The binder covers a patch of an acetyltransferase domain protein from the Bacillus cereus group. This surface joins a tyrosine-bearing loop, the edge of a helix and a stretch of sheet rich in glutamates. The binder is an 89-residue minibinder that approaches it mainly with its third and fourth helices.

Target sequence: MEERSICNVEEALPKVFGQFVALHNYVFPNTYYEGNEIIRRLSDMNKLFVSMKNEKLEGYVYVEVNPEFQEANIEFIATAENSRRKGVGERLLQAAIQYIFSFQGMREIELCLNTNNDRAVKLYKKVGFEEKACLQHYIIE

Starting binder sequence: MILRVRINGRIVEIEADFERVLREIKSPRAREEFIRMIEEIERSGGNSEEILRVILRMIDFLKRNGGRSGRNYMKQLHIQVLAEVRRYQ

This is the structural model for those sequences.
Amino acid sequence: MEERSICNVEEALPKVFGQFVALHNYVFPNTYYEGNEIIRRLSDMNKLFVSMKNEKLEGYVYVEVNPEFQEANIEFIATAENSRRKGVGERLLQAAIQYIFSFQGMREIELCLNTNNDRAVKLYKKVGFEEKACLQHYIIE
Amino acid sequence: MILRVRINGRIVEIEADFERVLREIKSPRAREEFIRMIEEIERSGGNSEEILRVILRMIDFLKRNGGRSGRNYMKQLHIQVLAEVRRYQ
Repeated sequence: MEERSICNVEEALPKVFGQFVALHNYVFPNTYYEGNEIIRRLSDMNKLFVSMKNEKLEGYVYVEVNPEFQEANIEFIATAENSRRKGVGERLLQAAIQYIFSFQGMREIELCLNTNNDRAVKLYKKVGFEEKACLQHYIIE
Repeated sequence: MILRVRINGRIVEIEADFERVLREIKSPRAREEFIRMIEEIERSGGNSEEILRVILRMIDFLKRNGGRSGRNYMKQLHIQVLAEVRRYQ
């Protein structure tokens, strides 16, 4: 059982929260959930996954699942500048999707983006996301 | 409606289409609760911290009560209000 180890993506433990908050608040300085709010929202359903290398945060993805409506949101995804071009974003997105579809009957995943990253947009469309708003949402069903 | 947000002695006006959001809420009881949150914003007297806090509660409320389009609208409204606060602080 080394899938998390192999993809280098794992559920965030408290020791990484400082690095997460710094990265999140830097990448998304004007967003509706700042990094400490995300930590307060973590639960059995709301998960923060991280990619770590040598104890340094490479990137993260924050997911909220609402099984009552069979819906999930990839609320935020970001990679550190030094880790961009290493497939970190792809692995994080794959981990989020795998987590979400572990819930039975899951029908829809929403993803909110800044759309200035053409590589990320191409990945999302390849996986089956389609754009619903110019800069804001992608949905997979 | 027009939100009047007080920021460092300024009043910034931001359009908020709460009626769009209300139309997505199916339960009459849930609609009344959302209306009460609109009233909290009105009673805030333009206090930006109170307005932002209520908008966050609206985002969570809409997650639990349906209204995915309305929830996304409220996220954007929060971003817009916070950006104005930071521009003029």

All structures and binding outcomes here are computed predictions, not measurements. Each trial mutates the incumbent, the best binder so far, and its mutations are carried forward only if predicted binding improves. Because they come in groups, their individual effects can only be inferred. Residues belong to the binder unless assigned to the target.

## Trial 1

Q: What follows from L to I at position 56, K to A at 75 and I to L at 79?

A: Predicted affinity falls sharply. All three original residues lie against target Y32, and K75 also forms a salt bridge with target E75. Alanine cannot keep that bridge, a plausible cost, but the variant has no reliable placement from which to read new contacts.

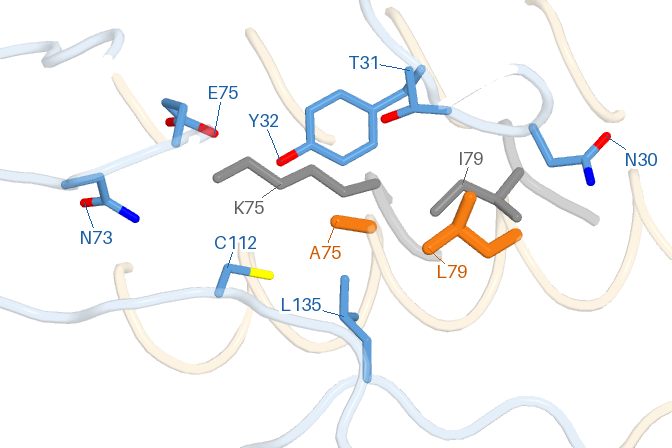
I to L at 79 and K to A at 75 near target T31, Y32 and E75, with old side chains gray, new ones orange and target residues blue. Only one of the repeated predictions is pictured each time, with dashes for its possible hydrogen bonds; a bond that most other predictions lack is treated as absent in the text.

## Trial 2

Q: How about N to D at position 72, K to M at 75 and L to W at 82?

A: Predicted binding is greatly reduced. N72 hydrogen-bonds to target E110 and L82 rests on target N30; how their replacements sit is uncertain. Methionine keeps much of lysine's length without its charge, suggesting that length alone is insufficient near target E75.

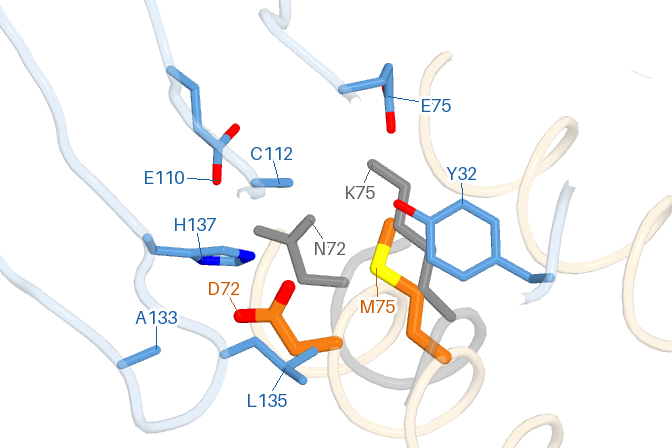
K to M at 75 and N to D at 72, with target Y32, E75 and E110.

## Trial 3

Q: What comes of R to E at position 64, N to S at 72 and I to V at 79?

A: The set is expected to hurt. Serine loses the bond to target E110, and valine only grazes the loop where isoleucine packs against target T31 and Y32. Both may be too short. Position 64 remains marginal, brushing target F69.

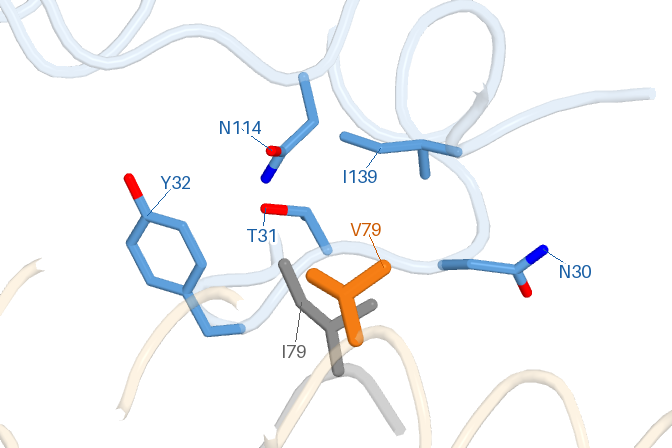
I to V at 79, with target N30, T31 and Y32.

## Trial 4

Q: What about R to M at position 64, Q to L at 76 and R to Q at 86?

A: Predicted affinity falls. L76 gains contact with target L135, and I59 with target Y32, while M64 stays peripheral. Q86 keeps arginine's hydrogen bond to target N30 but loses the one to the target P29 backbone. These mixed changes do not clearly explain the decline.

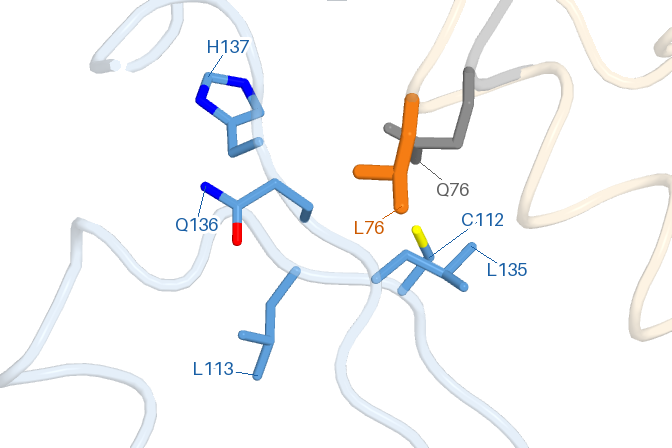
Q to L at 76, with target L135 and H137.

## Trial 5

Q: How do K to V at position 75, Q to M at 76 and H to R at 78 fare?

A: They are predicted to be strongly deleterious, and the binder's placement becomes uncertain. K75 and H78 both lean on target Y32 in the incumbent, whereas Q76 has no steady partner. Valine removes the charge facing target E75 and is also a poor helix former.

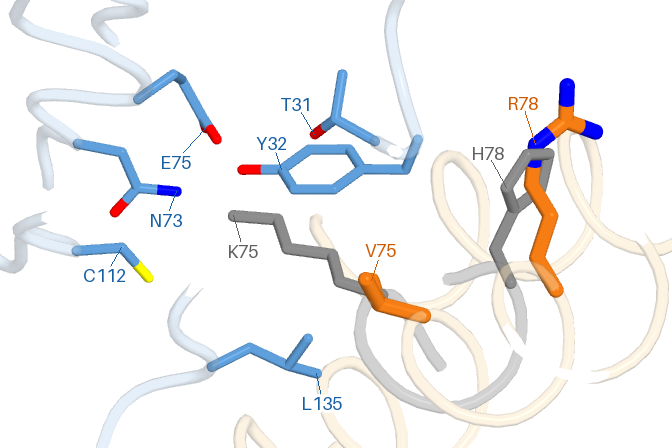
K to V at 75 and H to R at 78, with target Y32 and E75.

## Trial 6

Q: What follows from L to K at position 56, N to E at 72 and H to Y at 78?

A: Predicted binding is improved, making this the incumbent. Where leucine lay on target Y32 and Y33, K56 bridges to target E37 and hydrogen-bonds to the target Y32 backbone. Y78's larger ring covers target T31 as well as Y32. E72 trades the bond to target E110 for packing on target C112. These gains apparently outweigh R68 losing its bridge to target E108.

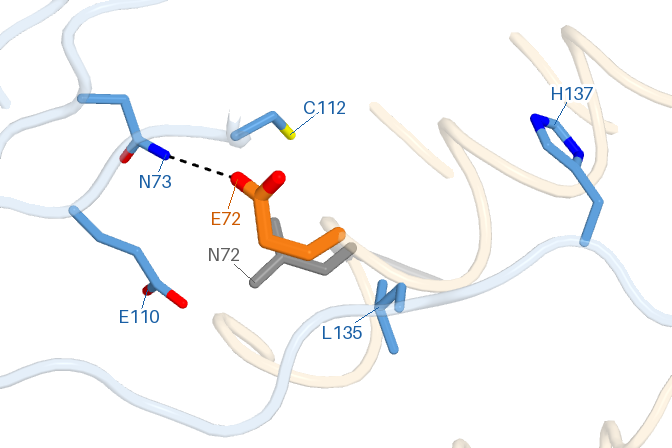
N to E at 72, with target E110 and C112.

## Trial 7

Q: What happens with R to A at position 68, Y to L at 73 and K to I at 75?

A: The combination is predicted to impair binding. The binder shifts, and A68 lacks arginine's salt bridges to target E71 and E110. I75 still meets target Y32, but the bridge to target E75 passes to K63. Position 73 stays unengaged. Removing positive charges from this acidic face probably matters.

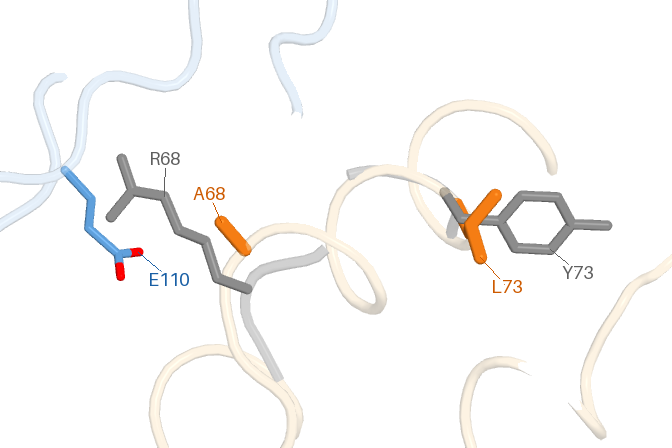
R to A at 68 and Y to L at 73, with target E110 and the old binder laid onto the new pose.

## Trial 8

Q: How about R to Y at position 71, E to Q at 72 and Y to F at 78?

A: Predicted binding is reduced. R71 bridges target E64 and E75 and hydrogen-bonds to target Y33. Tyrosine bonds to target E75 and touches target N73, but offers no charge, the likeliest loss. Q72 moves from target C112 to N73 and H137, while F78 preserves the loop packing.

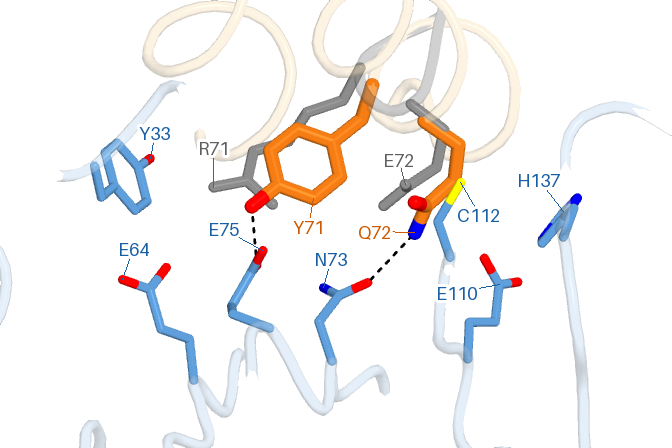
R to Y at 71 and E to Q at 72, with target E64, N73, E75 and H137.

## Trial 9

Q: What comes of K to R at position 26, K to G at 56 and N to R at 65?

A: Predicted affinity falls. Glycine gives up lysine's contacts with target Y32 and E37 and may loosen the third helix. The binder shifts, separating R71 from target E64. Neither new arginine finds a steady partner.

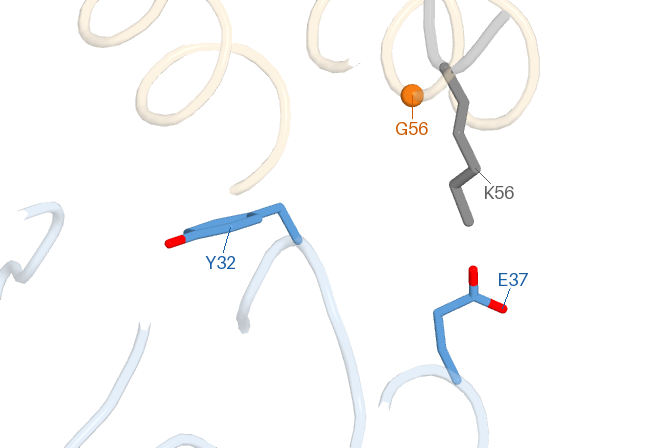
K to G at 56, with target Y32 and E37.

## Trial 10

Q: How do R to Y at position 68, R to Y at 71 and Q to A at 80 fare?

A: They are expected to hurt badly. Y68 packs on target N73, E110 and H137, and Y71 bonds to target E75, but both arginines' salt bridges vanish. Neutral rings seem poor substitutes among so many glutamates. A80 loses only a glancing contact with target Y138.

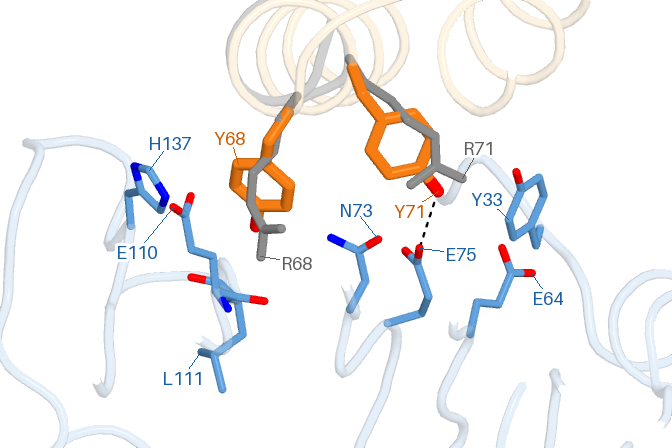
R to Y at 68 and 71, with target E64, E75 and E110.

## Trial 11

Q: What about G to L at position 67, E to H at 72 and L to M at 82?

A: Predicted affinity rises, and this variant becomes the incumbent. H72 extends glutamate's packing on target C112 to L135 and H137, and hydrogen-bonds to the target L135 backbone. That fuller fit, with less negative charge, may drive the gain. R68 regains target E108, though K56 loses its backbone bond. M82 stays on target N30, and L67, in a loop, has no steady target contact.

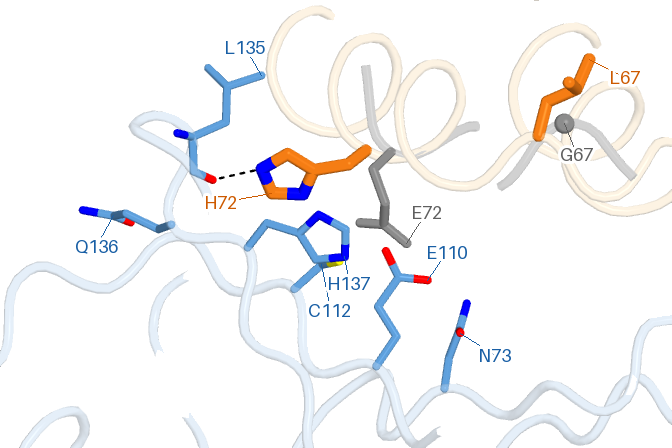
E to H at 72 and G to L at 67, with target C112, L135 and H137.

## Trial 12

Q: What follows from K to P at position 56, A to Q at 83 and R to E at 86?

A: These mutations are predicted to be deleterious. Proline loses the bridge to target E37 and may distort the helix. E86 keeps target N30 but releases target P29, while position 83 still just skims target N30. R71 also exchanges target Y33 and E64 for E71 and N73.

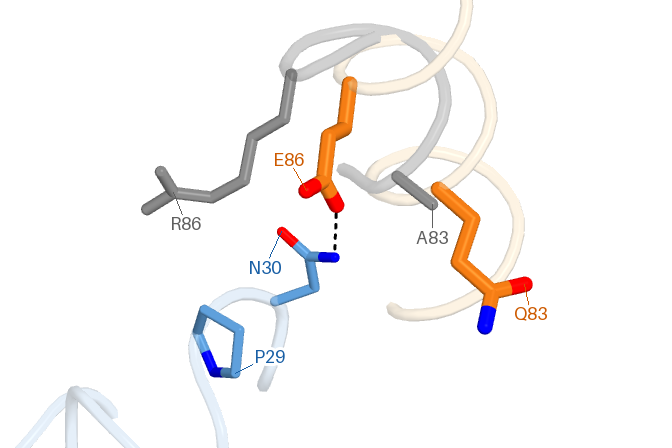
R to E at 86 and A to Q at 83, with target P29 and N30.

## Trial 13

Q: What happens with K to H at position 56, N to M at 65 and R to T at 86?

A: Predicted binding is essentially unchanged, so the incumbent stays. H56 replaces the salt bridge with packing on target Y33 and E37 and a bond to the target Y32 backbone. T86 holds target N30 without P29, and M65 remains marginal. Neither original positive charge appears indispensable.

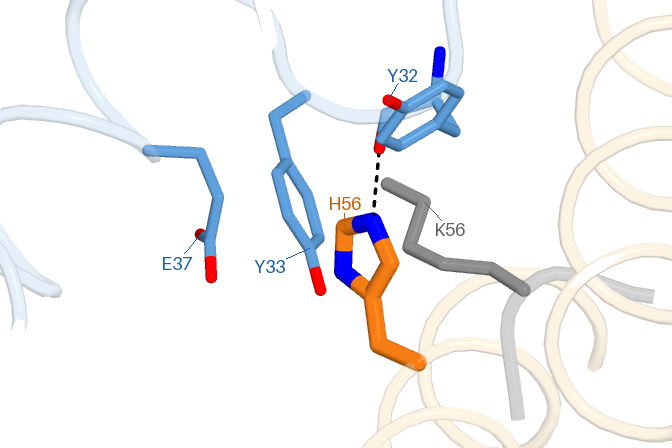
K to H at 56, with target Y32, Y33 and E37.

## Trial 14

Q: How about K to T at position 63, R to Y at 71 and K to V at 75?

A: Predicted affinity falls steeply, and no dependable pose emerges. The original residues supply the salt bridges to target E64 and E75, and K63 also makes a backbone hydrogen bond with target N66. Neutralizing all three probably strips away a central anchor.

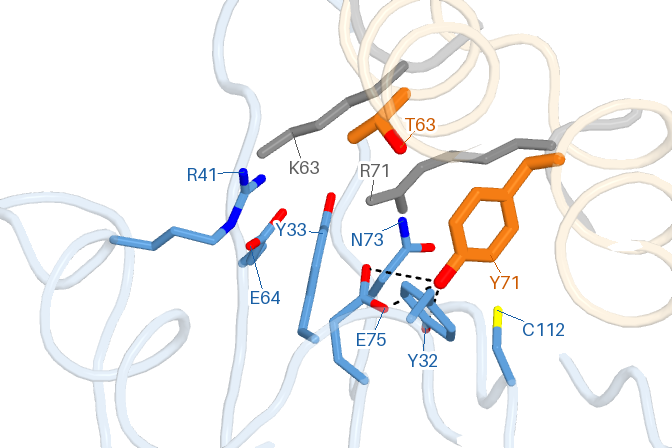
R to Y at 71 and K to T at 63, with target R41, E64 and E75.

## Trial 15

Q: What comes of R to E at position 20, R to K at 71 and Y to W at 78?

A: The set is predicted to impair binding. K71 keeps the charge but turns to target E71 and N73, leaving Y33, E64 and E75. Arginine's reach and branched tip may therefore matter too. W78 adds target N30 to its loop contacts, and E20 loses a faint touch on target L135.

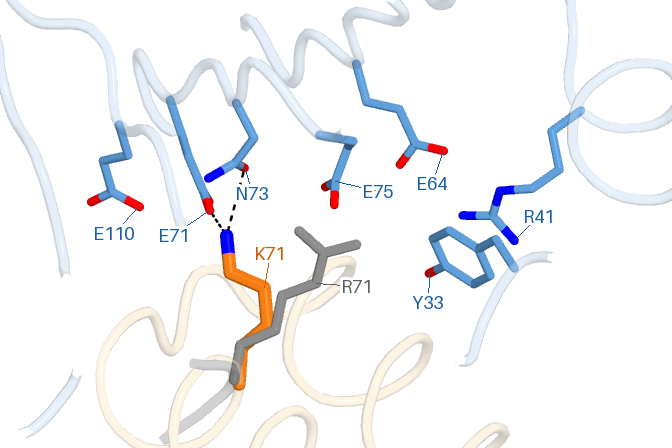
R to K at 71, with target E64, E71, N73 and E75.

## Trial 16

Q: How do K to R at position 56, Y to Q at 73 and M to Q at 82 fare?

A: They are predicted to be about neutral and are not kept. R56 lies on target Y33 instead of bridging to E37. Q73 drops tyrosine's contact with target L135, and Q82 still rests on target N30. These positions seem fairly tolerant.

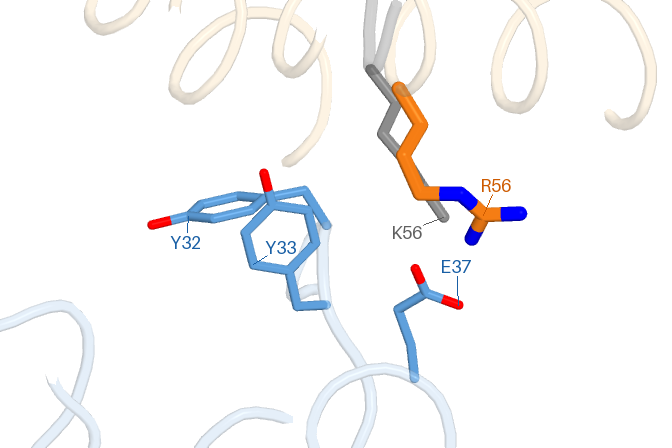
K to R at 56, with target Y33 and E37.

## Trial 17

Q: What about R to N at position 71, H to N at 72 and M to T at 82?

A: Predicted binding is reduced. Short, neutral N71 loses arginine's network and merely grazes target N73. N72 retains target C112 and H137 and bonds to target E110, but leaves target L135. T82 keeps target N30, so the first two mutations are likelier causes.

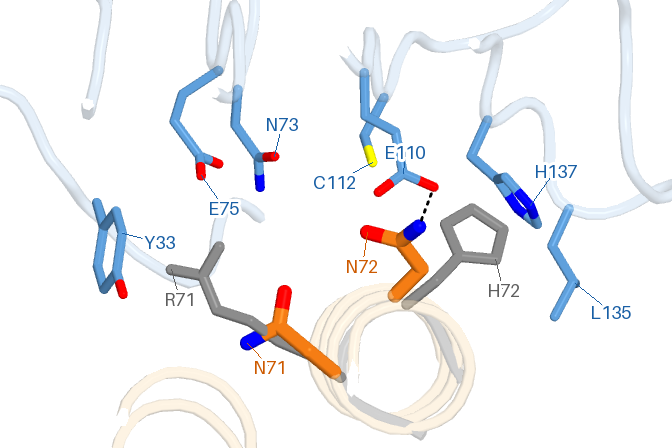
H to N at 72 and R to N at 71, with target E75, E110 and L135.

## Trial 18

Q: What follows from I to H at position 59, H to R at 72 and Y to N at 78?

A: Predicted binding is severely reduced. R72 abandons target C112, L135 and H137 to bridge target E110, and R71 also turns toward that glutamate, leaving target E64. H59 swaps packing on target Y32 for a bond to Y33, and N78 loses target T31. New polar contacts apparently cannot replace the lost fit.

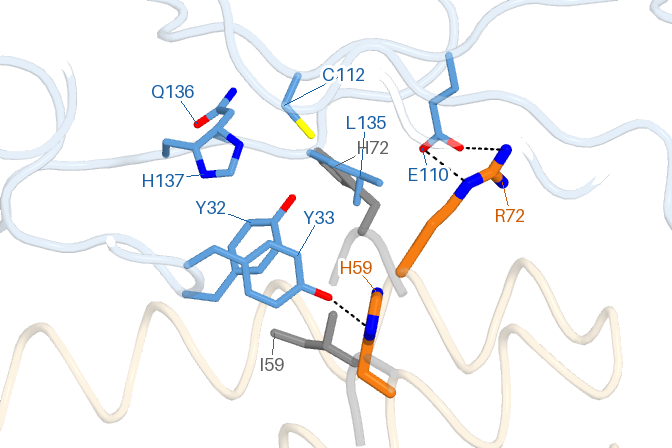
H to R at 72 and I to H at 59, with target Y32, E110 and L135.

## Trial 19

Q: What happens with I to V at position 59, D to L at 60 and R to V at 68?

A: The group is expected to hurt greatly, and its placement is unreliable. In the incumbent, I59 lies on target Y32, D60 pairs with target R41 and Y33, and R68 bridges target E108. Nonpolar replacements at 60 and 68 cannot supply those polar interactions.

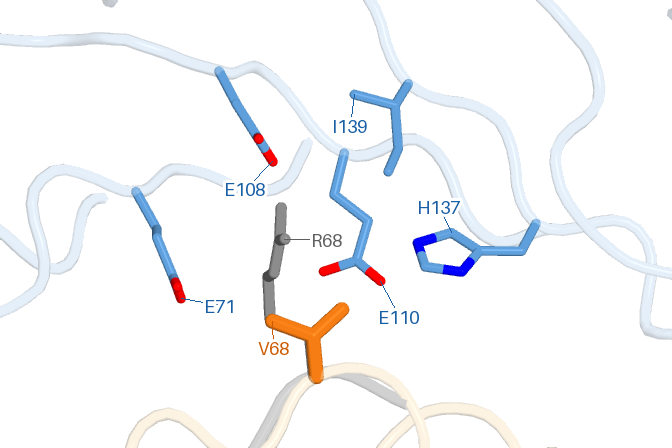
R to V at 68, laid onto the earlier pose, with target E71, E108 and E110.

## The resulting design

The best design comes from trial 11, with predicted binding far better than at the start and a confidently modelled interface. It carries K56, L67, H72, Y78 and M82 as its changes.

Final binder sequence: MILRVRINGRIVEIEADFERVLREIKSPRAREEFIRMIEEIERSGGNSEEILRVIKRMIDFLKRNGLRSGRHYMKQLYIQVMAEVRRYQ

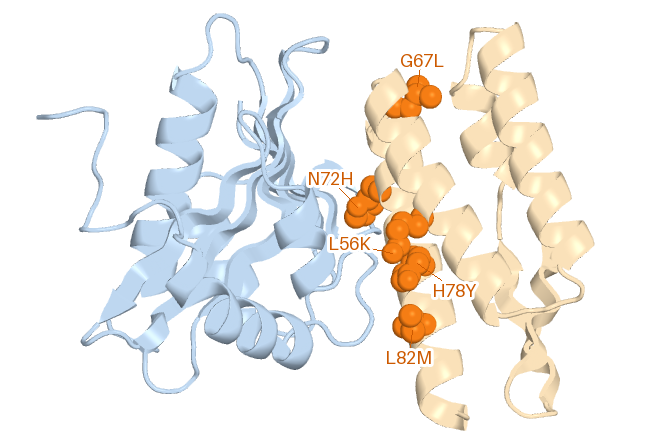
The final complex, with the target pale blue, the binder pale orange and side chains that differ from the start as orange spheres.

## What this target wants

The predictions favor long, positive side chains facing the acidic sheet: K63 at target E64, R68 at target E108 and E110, R71 between target E64 and E75, and K75 at target E75. Every trial replacing one of them lowers predicted affinity, though none isolates a single mutation. D60 supplies the opposite charge for target R41.

They also favor close packing around those charges: histidine at 72 against target C112, L135 and H137, and I59, Y78 and I79 on the loop around target Y32. Position 56 accepts lysine, histidine or arginine, and positions 82 and 86 allow some variety beside target N30.

The modelled results argue against neutralizing the basic cluster, putting glycine or proline at 56, or shrinking the residues that cover the loop. Positive charge is not favored everywhere, either: at 72, a well-fitting ring appears preferable to another salt bridge.